The target is the flagellar biosynthesis repressor FlbT from Pseudomonadota: MGMGGGLKITLRAGERIFVNGGVLKVDRKVSIELMNDVIFLLEQHVMKPEETTTPLRQLYFMVQMMLMDPALHMKARTMAKESVANLLASVSDGRILQGLMEVSGLLDTDRPFEALKKVRMLLPLEASSAKTHEPSKEVA

The starting antibody Fv, numbered sequentially along each chain, is: VH: QVQLVQSGAEVKKPGASVKVSCKASGYTFTFHAMNWVRQAPGQGLEWMGDIMLRSGVAQYDKKFQGRVTMTRDTSISTAYMELSRLRSDDTAVYYCAREDDGDYHSFGFDVWGQGTTVTVSS VL: DIQMTQSPSFLSASVGDRVTITCRASQGDDKSLAWYQQKPEKAPKRLIYAASKLQSGVPSRFSGSGSGTEFTLTISSLQPEDFATYYCQQDFLEGITFGQGTKLEIK

Computed backbone of the complex, before any changes:
């Protein structure tokens, strides 16, 4: 048996990881083991401001700010809760609606790490839903 | 529906280079790594390397270090693999494969491209 | 210095048989162990991830088990469409490694 079976993460040279508000960068490929539950965000999952081109991407970015900037936590949470409310009123895809209700509950209980993971899972559905709702040539 | 569509077959002479493209659709491109795997005729799968699509950071198997370059263009959701100084034993089918974005572990490759046949002959 | 060895390299079996393929490897991250099926002229398809989790859409006759340095893929009742080559894969610090493959022929 190993030392506890924590979550193992492999990072490439130069890759960053955000852990509990700190930013770590590794100078060579390493495997790290998280020995307990911690809040973290891999660089590959950090959305840049210029990528916030859809309502769900905007929500993702707001929740991301809650994790990455403690000074903006409360403002970002307020913005994220407003975004969820607006989306619940306008989105028709049932899978997205169900996911947004779960995100709303997670934000209400101040669980932004779990909320971010849930929004991440919804992003592909938004792209698929947008294609489904494109105006048909016959309907125009 | 998640799709990886690769560029067409290539015939090359020894000493040349080949650049294979892999266009992704149906998912958030930058949230995944892209892997490149080749398979010579009648042989097994051989991992060549991967690239983290957000950062562009790549790692290569030692066998290909110095001959392979993996890049991407995030504006068109496309990954590239270039292999230089080709030899006849580089004749193979080259696959792109998306790394699963599960629980922050590498769970292997959940989506594969159709493959690109590269033939190196004099 | 990473090694992944599958056994057997070739296997012939009848429809309805229980088939077991073994993958022995240097110790790595158990949760990165995956199994793939590849049919002739086709891209591989993932069957099992995290050593034992079944990919959505894969028939329940496929199962995976093992930890540390030894892992198995089991087909509980072989079907004609299971004729294929099977590969294990694991992520190591040196890079991702595949086993050499097991070709399964149906009698």
């Amino acid at each position: 048996m190993g030392m506890g079976g924590g979550l193992k993460i492999t990072l490439r040279a130069g890759e960053r990881i955000f852990v509990n508000g700190g930013v770590l960068k590794v100078d060579r490929k390493v495997s790290i083991e998280l020995m307990n539950d911690v809040i973290f965000l891999l660089e590959q999952h950090v959305m840049k401001p210029e990528e916030t081109t859809t309502p769900l991407r905007q929500l993702y970015f707001m929740v991301q700010m809650m994790l990455m900037d403690p000074a903006l936590h409360m403002k970002a949470r307020t913005m994220a809760k407003e975004s969820v409310a607006n989306l619940l009123a306008s989105v028709s895809d049932g899978r997205i609606l169900q996911g947004l209700m779960e995100v709303s509950g997670l934000l209400d209980t101040d669980r932004p790490f779990e909320a971010l993971k849930k929004v991440r899972m919804l992003l592909p559905l938004e792209a698929s839903s947008a294609k489904t709702h494109e105006p048909s040539k016959e309907v125009a | 529906q998640v799709q990886l569509v690769q560029s067409g077959a290539e015939v090359k002479k020894p000493g040349a280079s080949v650049k294979v493209s892999c266009k992704a659709s149906g998912y958030t491109f930058t949230f995944h790594a892209m892997n490149w795997v080749r398979q010579a005729p009648g042989q097994g799968l051989e991992w060549m390397g991967d690239i983290m699509l957000r950062s562009g950071v790549a790692q290569y198997d030692k066998k290909f270090q110095g001959r392979v370059t993996m890049t991407r263009d995030t504006s068109i959701s496309t990954a590239y693999m270039e292999l230089s100084r080709l030899r006849s034993d580089d004749t193979a089918v080259y696959y792109c494969a998306r790394e699963d974005d599960g629980d922050y572990h590498s769970f292997g490759f959940d989506v594969w491209g159709q493959g690109t046949t590269v033939t190196v002959s004099s | 210095d990473i090694q992944m060895t599958q056994s057997p390299s070739f296997l012939s079996a009848s429809v309805g048989d229980r088939v077991t393929i073994t993958c022995r490897a240097s110790q790595g991250d158990d949760k990165s162990l995956a199994w793939y099926q590849q049919k002739p002229e086709k891209a591989p398809k993932r069957l099992i991830y995290a050593a034992s989790k079944l990919q959505s859409g894969v028939p329940s006759r496929f199962s995976g088990s093992g930890s540390g340095t030894e892992f198995t893929l089991t087909i509980s009742s072989l079907q004609p469409e299971d004729f294929a080559t099977y590969y294990c894969q694991q992520d190591f610090l040196e890079g991702i490694t595949f086993g050499q493959g097991t070709k399964l022929e149906i009698k």

All structures and binding outcomes here are computed predictions, and none has been measured.

The VH T28V variant, set against the starting design, is a stronger predicted binder. In CDR-H1, threonine only grazes target R57 and L123, whereas valine rests against L123. Replacing a hydroxyl with a methyl probably suits this hydrophobic neighbour without adding bulk. Nearby, VH T30 gains a hydrogen bond to target E51, and VH F31 reaches target M47. This variant becomes the parent for subsequent edits.

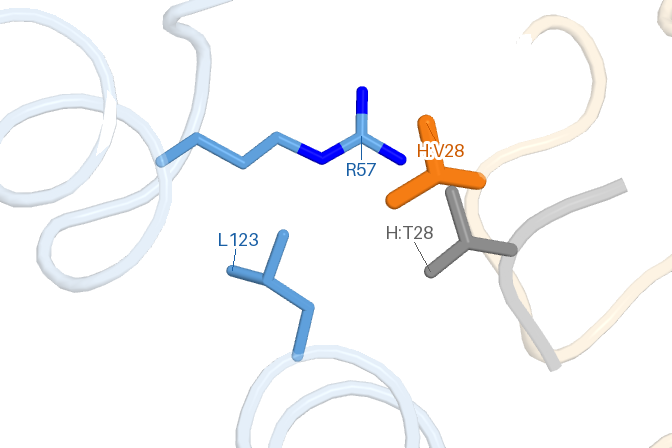
VH T28V beside target R57 and L123, with the old side chain gray, the new one orange and target residues blue. Each close-up shows one of several predicted models, with close polar atoms joined by dashes; only those that persist from model to model count as bonds in the text.

VH R54D is expected to weaken the complex. This CDR-H2 arginine hydrogen-bonds to the backbone of target E43, Q44 and V46 and forms a salt bridge with E51. Aspartate loses these contacts and brings a negative charge near target E43, suggesting that this acidic patch prefers a positive partner. The parent stays.

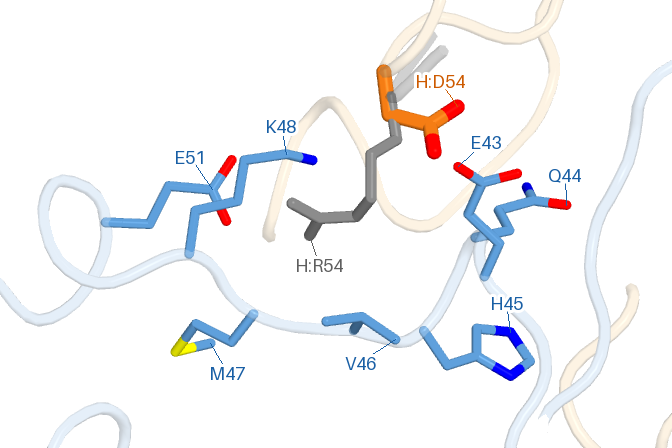
VH R54D with target E43, Q44, V46 and E51.

The variant combining VH F31T/E99K with VL F92S is modelled to engage the target far less strongly than the parent does. VH F31 lies among target H45, M47, Y60, R120 and L123; threonine adds backbone hydrogen bonds but retains only H45 from that group. In CDR-H3, E99K removes a salt bridge to target R12, while VL S92 preserves the backbone hydrogen bond to target K29. The VH edits look the likelier causes, though neither is tested alone.

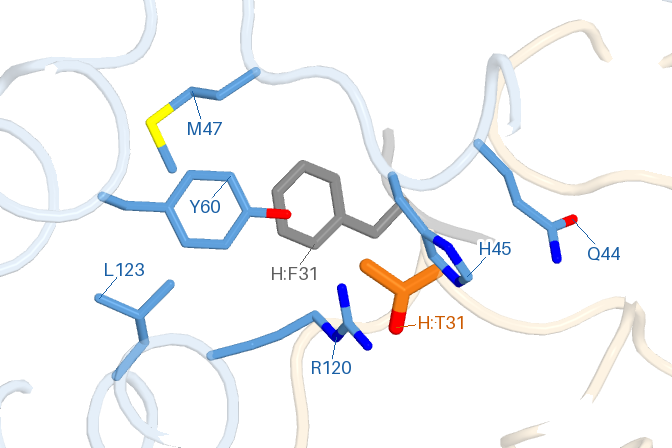
VH F31T among target H45, M47, Y60, R120 and L123.

VH R54Y with VL D91L/L93V, compared with the parent, gives a weaker predicted binder. Tyrosine lies against target E43, Q44 and K48 but lacks arginine's backbone bonds and its salt bridge to E51. In CDR-L3, D91L gives up a salt bridge to target K29, although VL V93 bonds to that lysine through its backbone. Losing either charge pair could explain the decline.

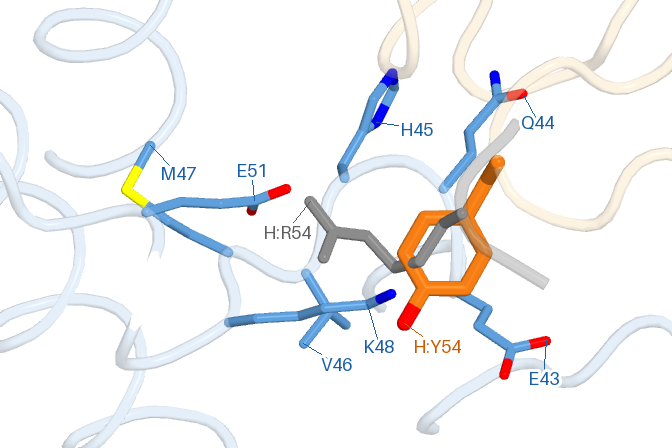
VH R54Y with target E43, Q44, K48 and E51.

VH D101T/Y104L, in CDR-H3, is expected to loosen the complex. Threonine trades a salt bridge with target R120 for a hydrogen bond to Q44. Tyrosine covers target L7, I9, F40 and L42, while leucine reaches only L7 and F40. Both the lost charge and the reduced hydrophobic coverage may matter.

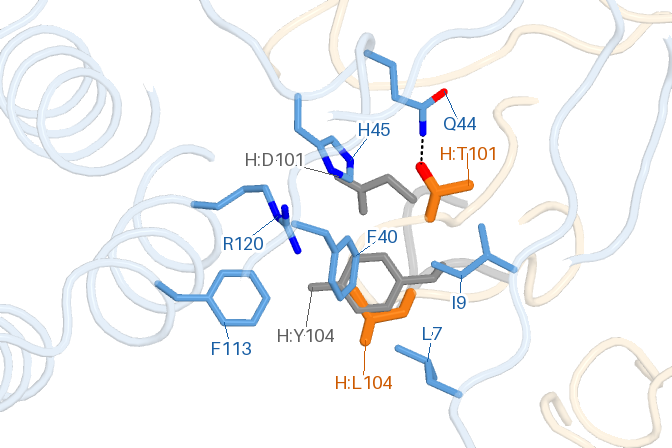
VH D101T/Y104L with target L7, I9, F40, Q44 and R120.

The VH R54K/G108S variant is predicted to engage the target more strongly than the parent does. Lysine keeps the salt bridge to target E51 and the bond to the V46 backbone, and lies along Q44 and K48. VH position 108 makes no lasting contact before or after, but nearby VH Y104 and H105 gain backbone hydrogen bonds to target T10, while VH D103 loses its salt bridge to target K117. Serine may act through the shape of CDR-H3, so the credit cannot be assigned to either edit. Both pass into the new parent.

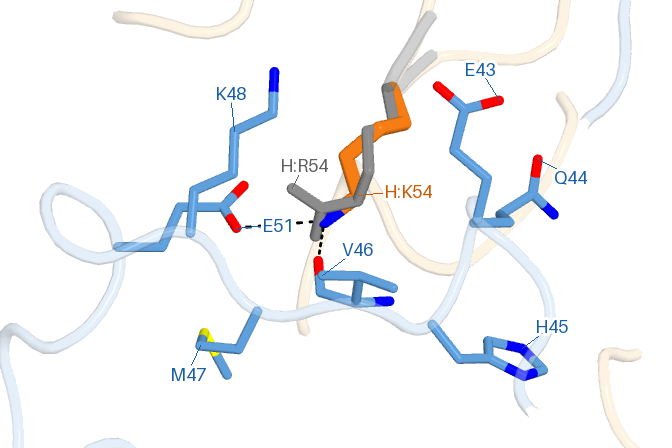
VH R54K with target Q44, V46, K48 and E51.

The VH H32Q variant, set against this parent, is an equivalent binder in the prediction. The CDR-H1 histidine only brushes target Q44, and glutamine finds no stable partner, so little seems to be at stake. The edit is not kept.

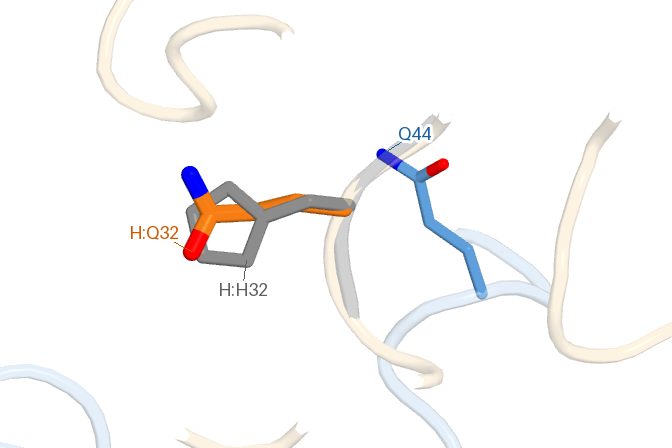
VH H32Q beside target Q44.

VH D50S with VL L93K/G95K is expected to leave the complex about as stable as before. Serine gives up a CDR-H2 salt bridge to target R12. VL K93 replaces leucine's contact with target K29 and V30 by a backbone hydrogen bond to K29, and VL K95 has no consistent partner. The contacts do not explain why losing the salt bridge shows no net cost. The parent is retained.

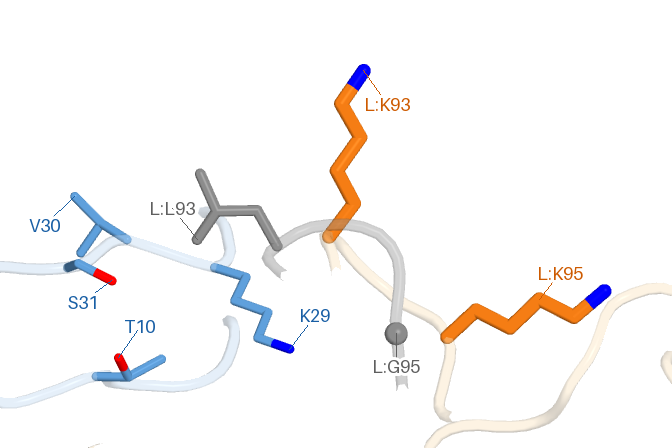
VL L93K/G95K near target T10, K29, V30 and S31.

The variant carrying VH Y27I/S106I and VL L93D is computed to engage the target more strongly than the parent does. The edited side chains explain little: VH I27 leaves target P124 and skims R57 and A127, VH position 106 still has no settled contact, and VL D93 only grazes target K29. The benefit may be indirect, since VH T30 now sits against target E51 and VH F31 against target Q44 and L123, although VH Y104 loses some contacts. This variant becomes the parent.

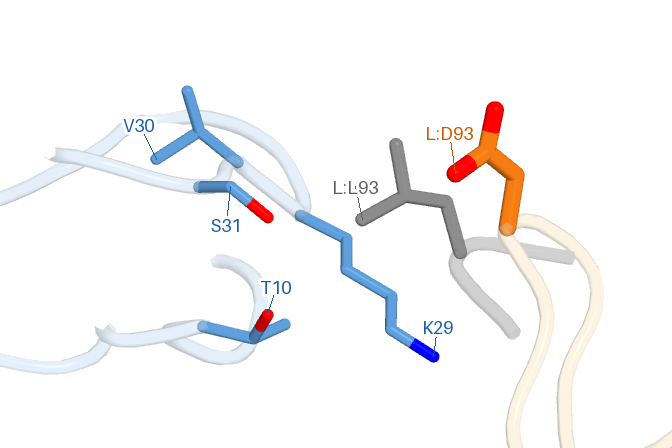
VL L93D near target K29 and V30.

The VH V28W variant, next to the parent, is a weaker predicted binder. Tryptophan keeps target L123 and adds M47 and R57, but VH T30 loses its hold on target E51, and VH Q1 its backbone bond to target S128. The large ring apparently gains contacts at its neighbours' expense.

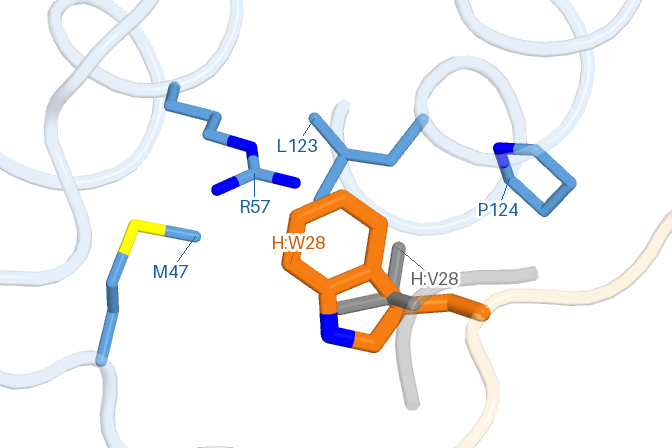
VH V28W with target M47, R57, L123 and P124.

VH G26Q/F107M with VL D91S is expected to weaken the complex greatly. VH position 26 remains at the fringe of the interface. In CDR-H3, the F107 ring lies against target T10 and R12, whereas methionine scarcely reaches R12; VL S91 loses the salt bridge to target K29. These losses are plausible causes, as is VH F31 slipping off target Q44 and L123.

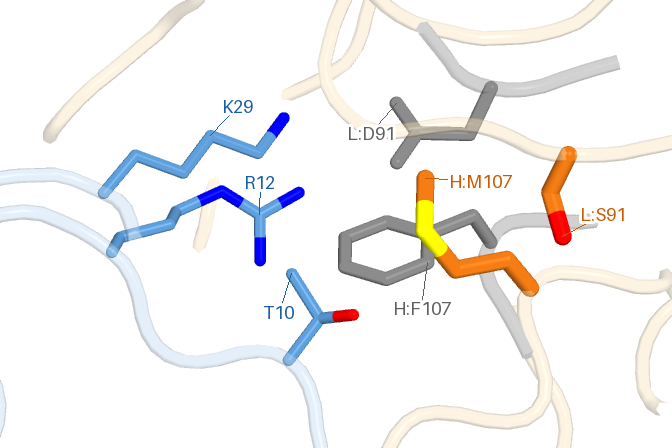
VH F107M and VL D91S with target T10, R12 and K29.

The VH F31L/D101S variant is modelled to hold the target less strongly than the parent does. Leucine keeps the backbone bond to target Q44, but of the broad surface that phenylalanine covers it retains only R120. Serine loses aspartate's hydrogen bond to target H45 and salt bridge to R120. Both edits thin out the same region, and their effects cannot be separated.

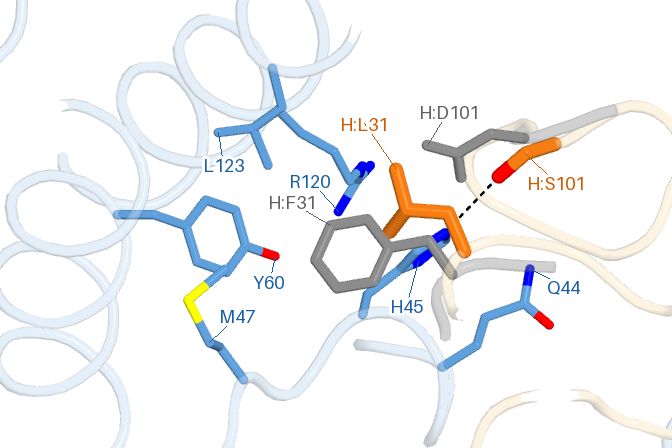
VH F31L/D101S with target Q44, H45, Y60 and R120.

The VH F31W variant, set against the parent, is a weaker computed binder. Tryptophan hydrogen-bonds to target Q44 and still meets H45, R120 and L123, but loses M47 and Y60. This single edit suggests that the site rewards phenylalanine's particular shape, which a larger aromatic group does not reproduce.

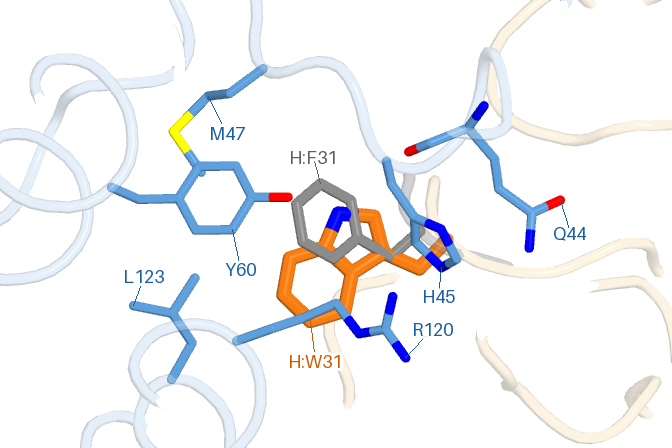
VH F31W among target H45, M47, Y60, R120 and L123.

VH H105R is expected to destabilize the complex. The CDR-H3 histidine hydrogen-bonds to target E15 and rests against L42. Arginine keeps the L42 contact and forms a salt bridge with E15, but it also approaches target R12. Repulsion there, along with lost CDR-H1 contacts, probably outweighs the new charge pair.

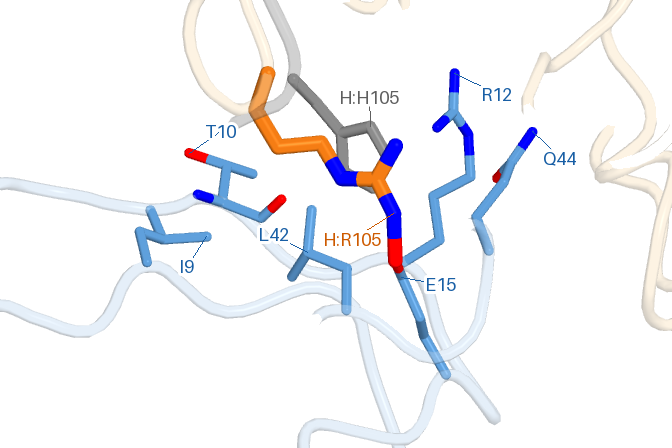
VH H105R with target R12, E15 and L42.

The variant with VH D101L/F107R and VL D91K is predicted to engage the target far less strongly than the parent does. Leucine still contacts target R120 but cannot form a salt bridge, arginine puts a positive charge where the ring met target R12, and VL K91 loses the pairing with target K29. The antibody also shifts on the target. Each edit makes it less complementary to these basic residues, which may explain the size of the drop.

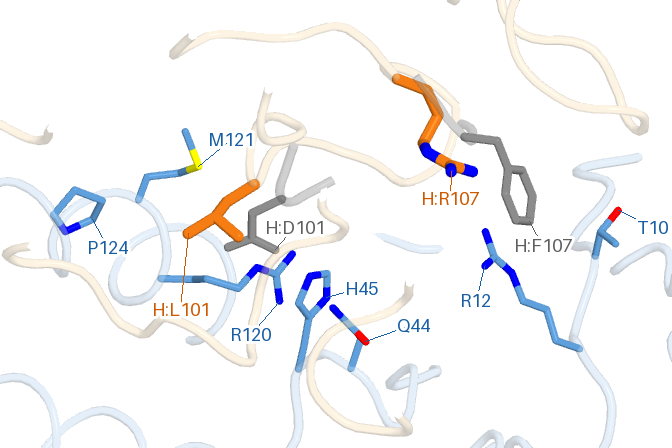
VH D101L/F107R with target T10, R12, H45 and R120.

The VH V28Y/T30R/K54Y variant, compared with the parent, is a weaker predicted binder. VH Y28 adds contacts with target M47, R57 and E51. VH R30 takes over lysine's links to target E51 and the V46 backbone, while VH Y54 hydrogen-bonds to target E43. These reasonable contacts do not explain the decline, which may reflect losses elsewhere, including VH F31 leaving target L123 and VH Q1 leaving target S128.

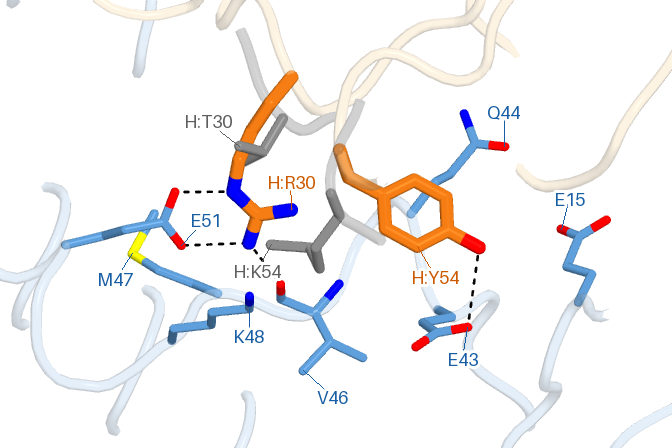
VH T30R/K54Y with target E43, Q44, V46 and E51.

VH V28Q/Y104I is expected to weaken the complex. Glutamine stays against target L123 and adds hydrogen bonds to its backbone and to R57. Isoleucine meets target L7, I9 and F40, as tyrosine does. However, VH Q1, T30 and F31 lose contacts with target S128, E51 and Q44, respectively, perhaps because a longer residue at VH position 28 again disturbs its neighbours. The parent stays.

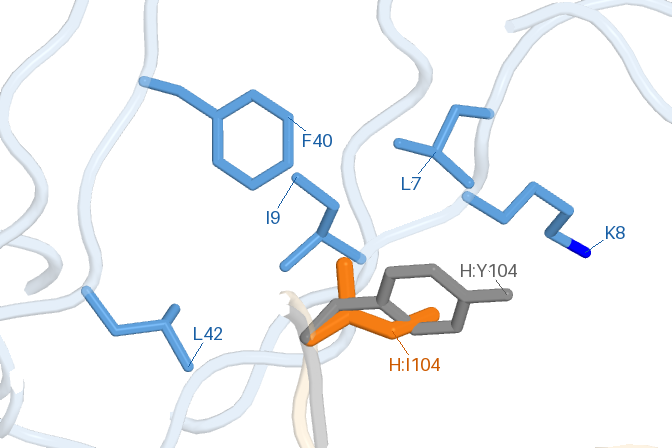
VH Y104I with target L7, I9, F40 and L42.

The best design overall carries VH Y27I/T28V/R54K/S106I/G108S and VL L93D. It is predicted to bind far more strongly than the starting design, with a confidently modelled interface.

Its sequence is: VH: QVQLVQSGAEVKKPGASVKVSCKASGIVFTFHAMNWVRQAPGQGLEWMGDIMLKSGVAQYDKKFQGRVTMTRDTSISTAYMELSRLRSDDTAVYYCAREDDGDYHIFSFDVWGQGTTVTVSS VL: DIQMTQSPSFLSASVGDRVTITCRASQGDDKSLAWYQQKPEKAPKRLIYAASKLQSGVPSRFSGSGSGTEFTLTISSLQPEDFATYYCQQDFDEGITFGQGTKLEIK

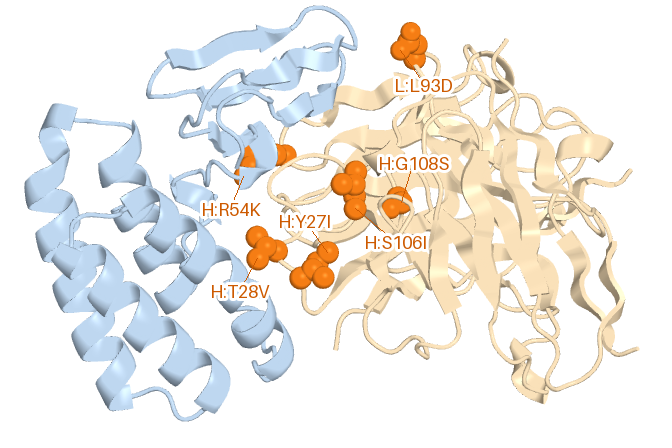
The final complex, with the target pale blue, the binder pale orange and side chains that differ from the start as orange spheres.

Against FlbT, the predictions favor a compact hydrophobic valine at VH 28 beside target L123, and phenylalanine at VH 31 among target H45, M47, Y60 and R120. They favor a positive side chain at VH 54 facing target E51, and histidine over arginine at VH 105. Combined edits suggest, less directly, keeping the aromatic VH Y104 and F107 and the acidic VH E99, VH D101 and VL D91, with the acids facing target R12, R120 and K29, respectively. VH 32, VH 50 and VL 93 appear more tolerant. The predictions argue against long or bulky residues at VH 28, resizing VH F31, negative charge beside target E43, and positive charge close to target R12.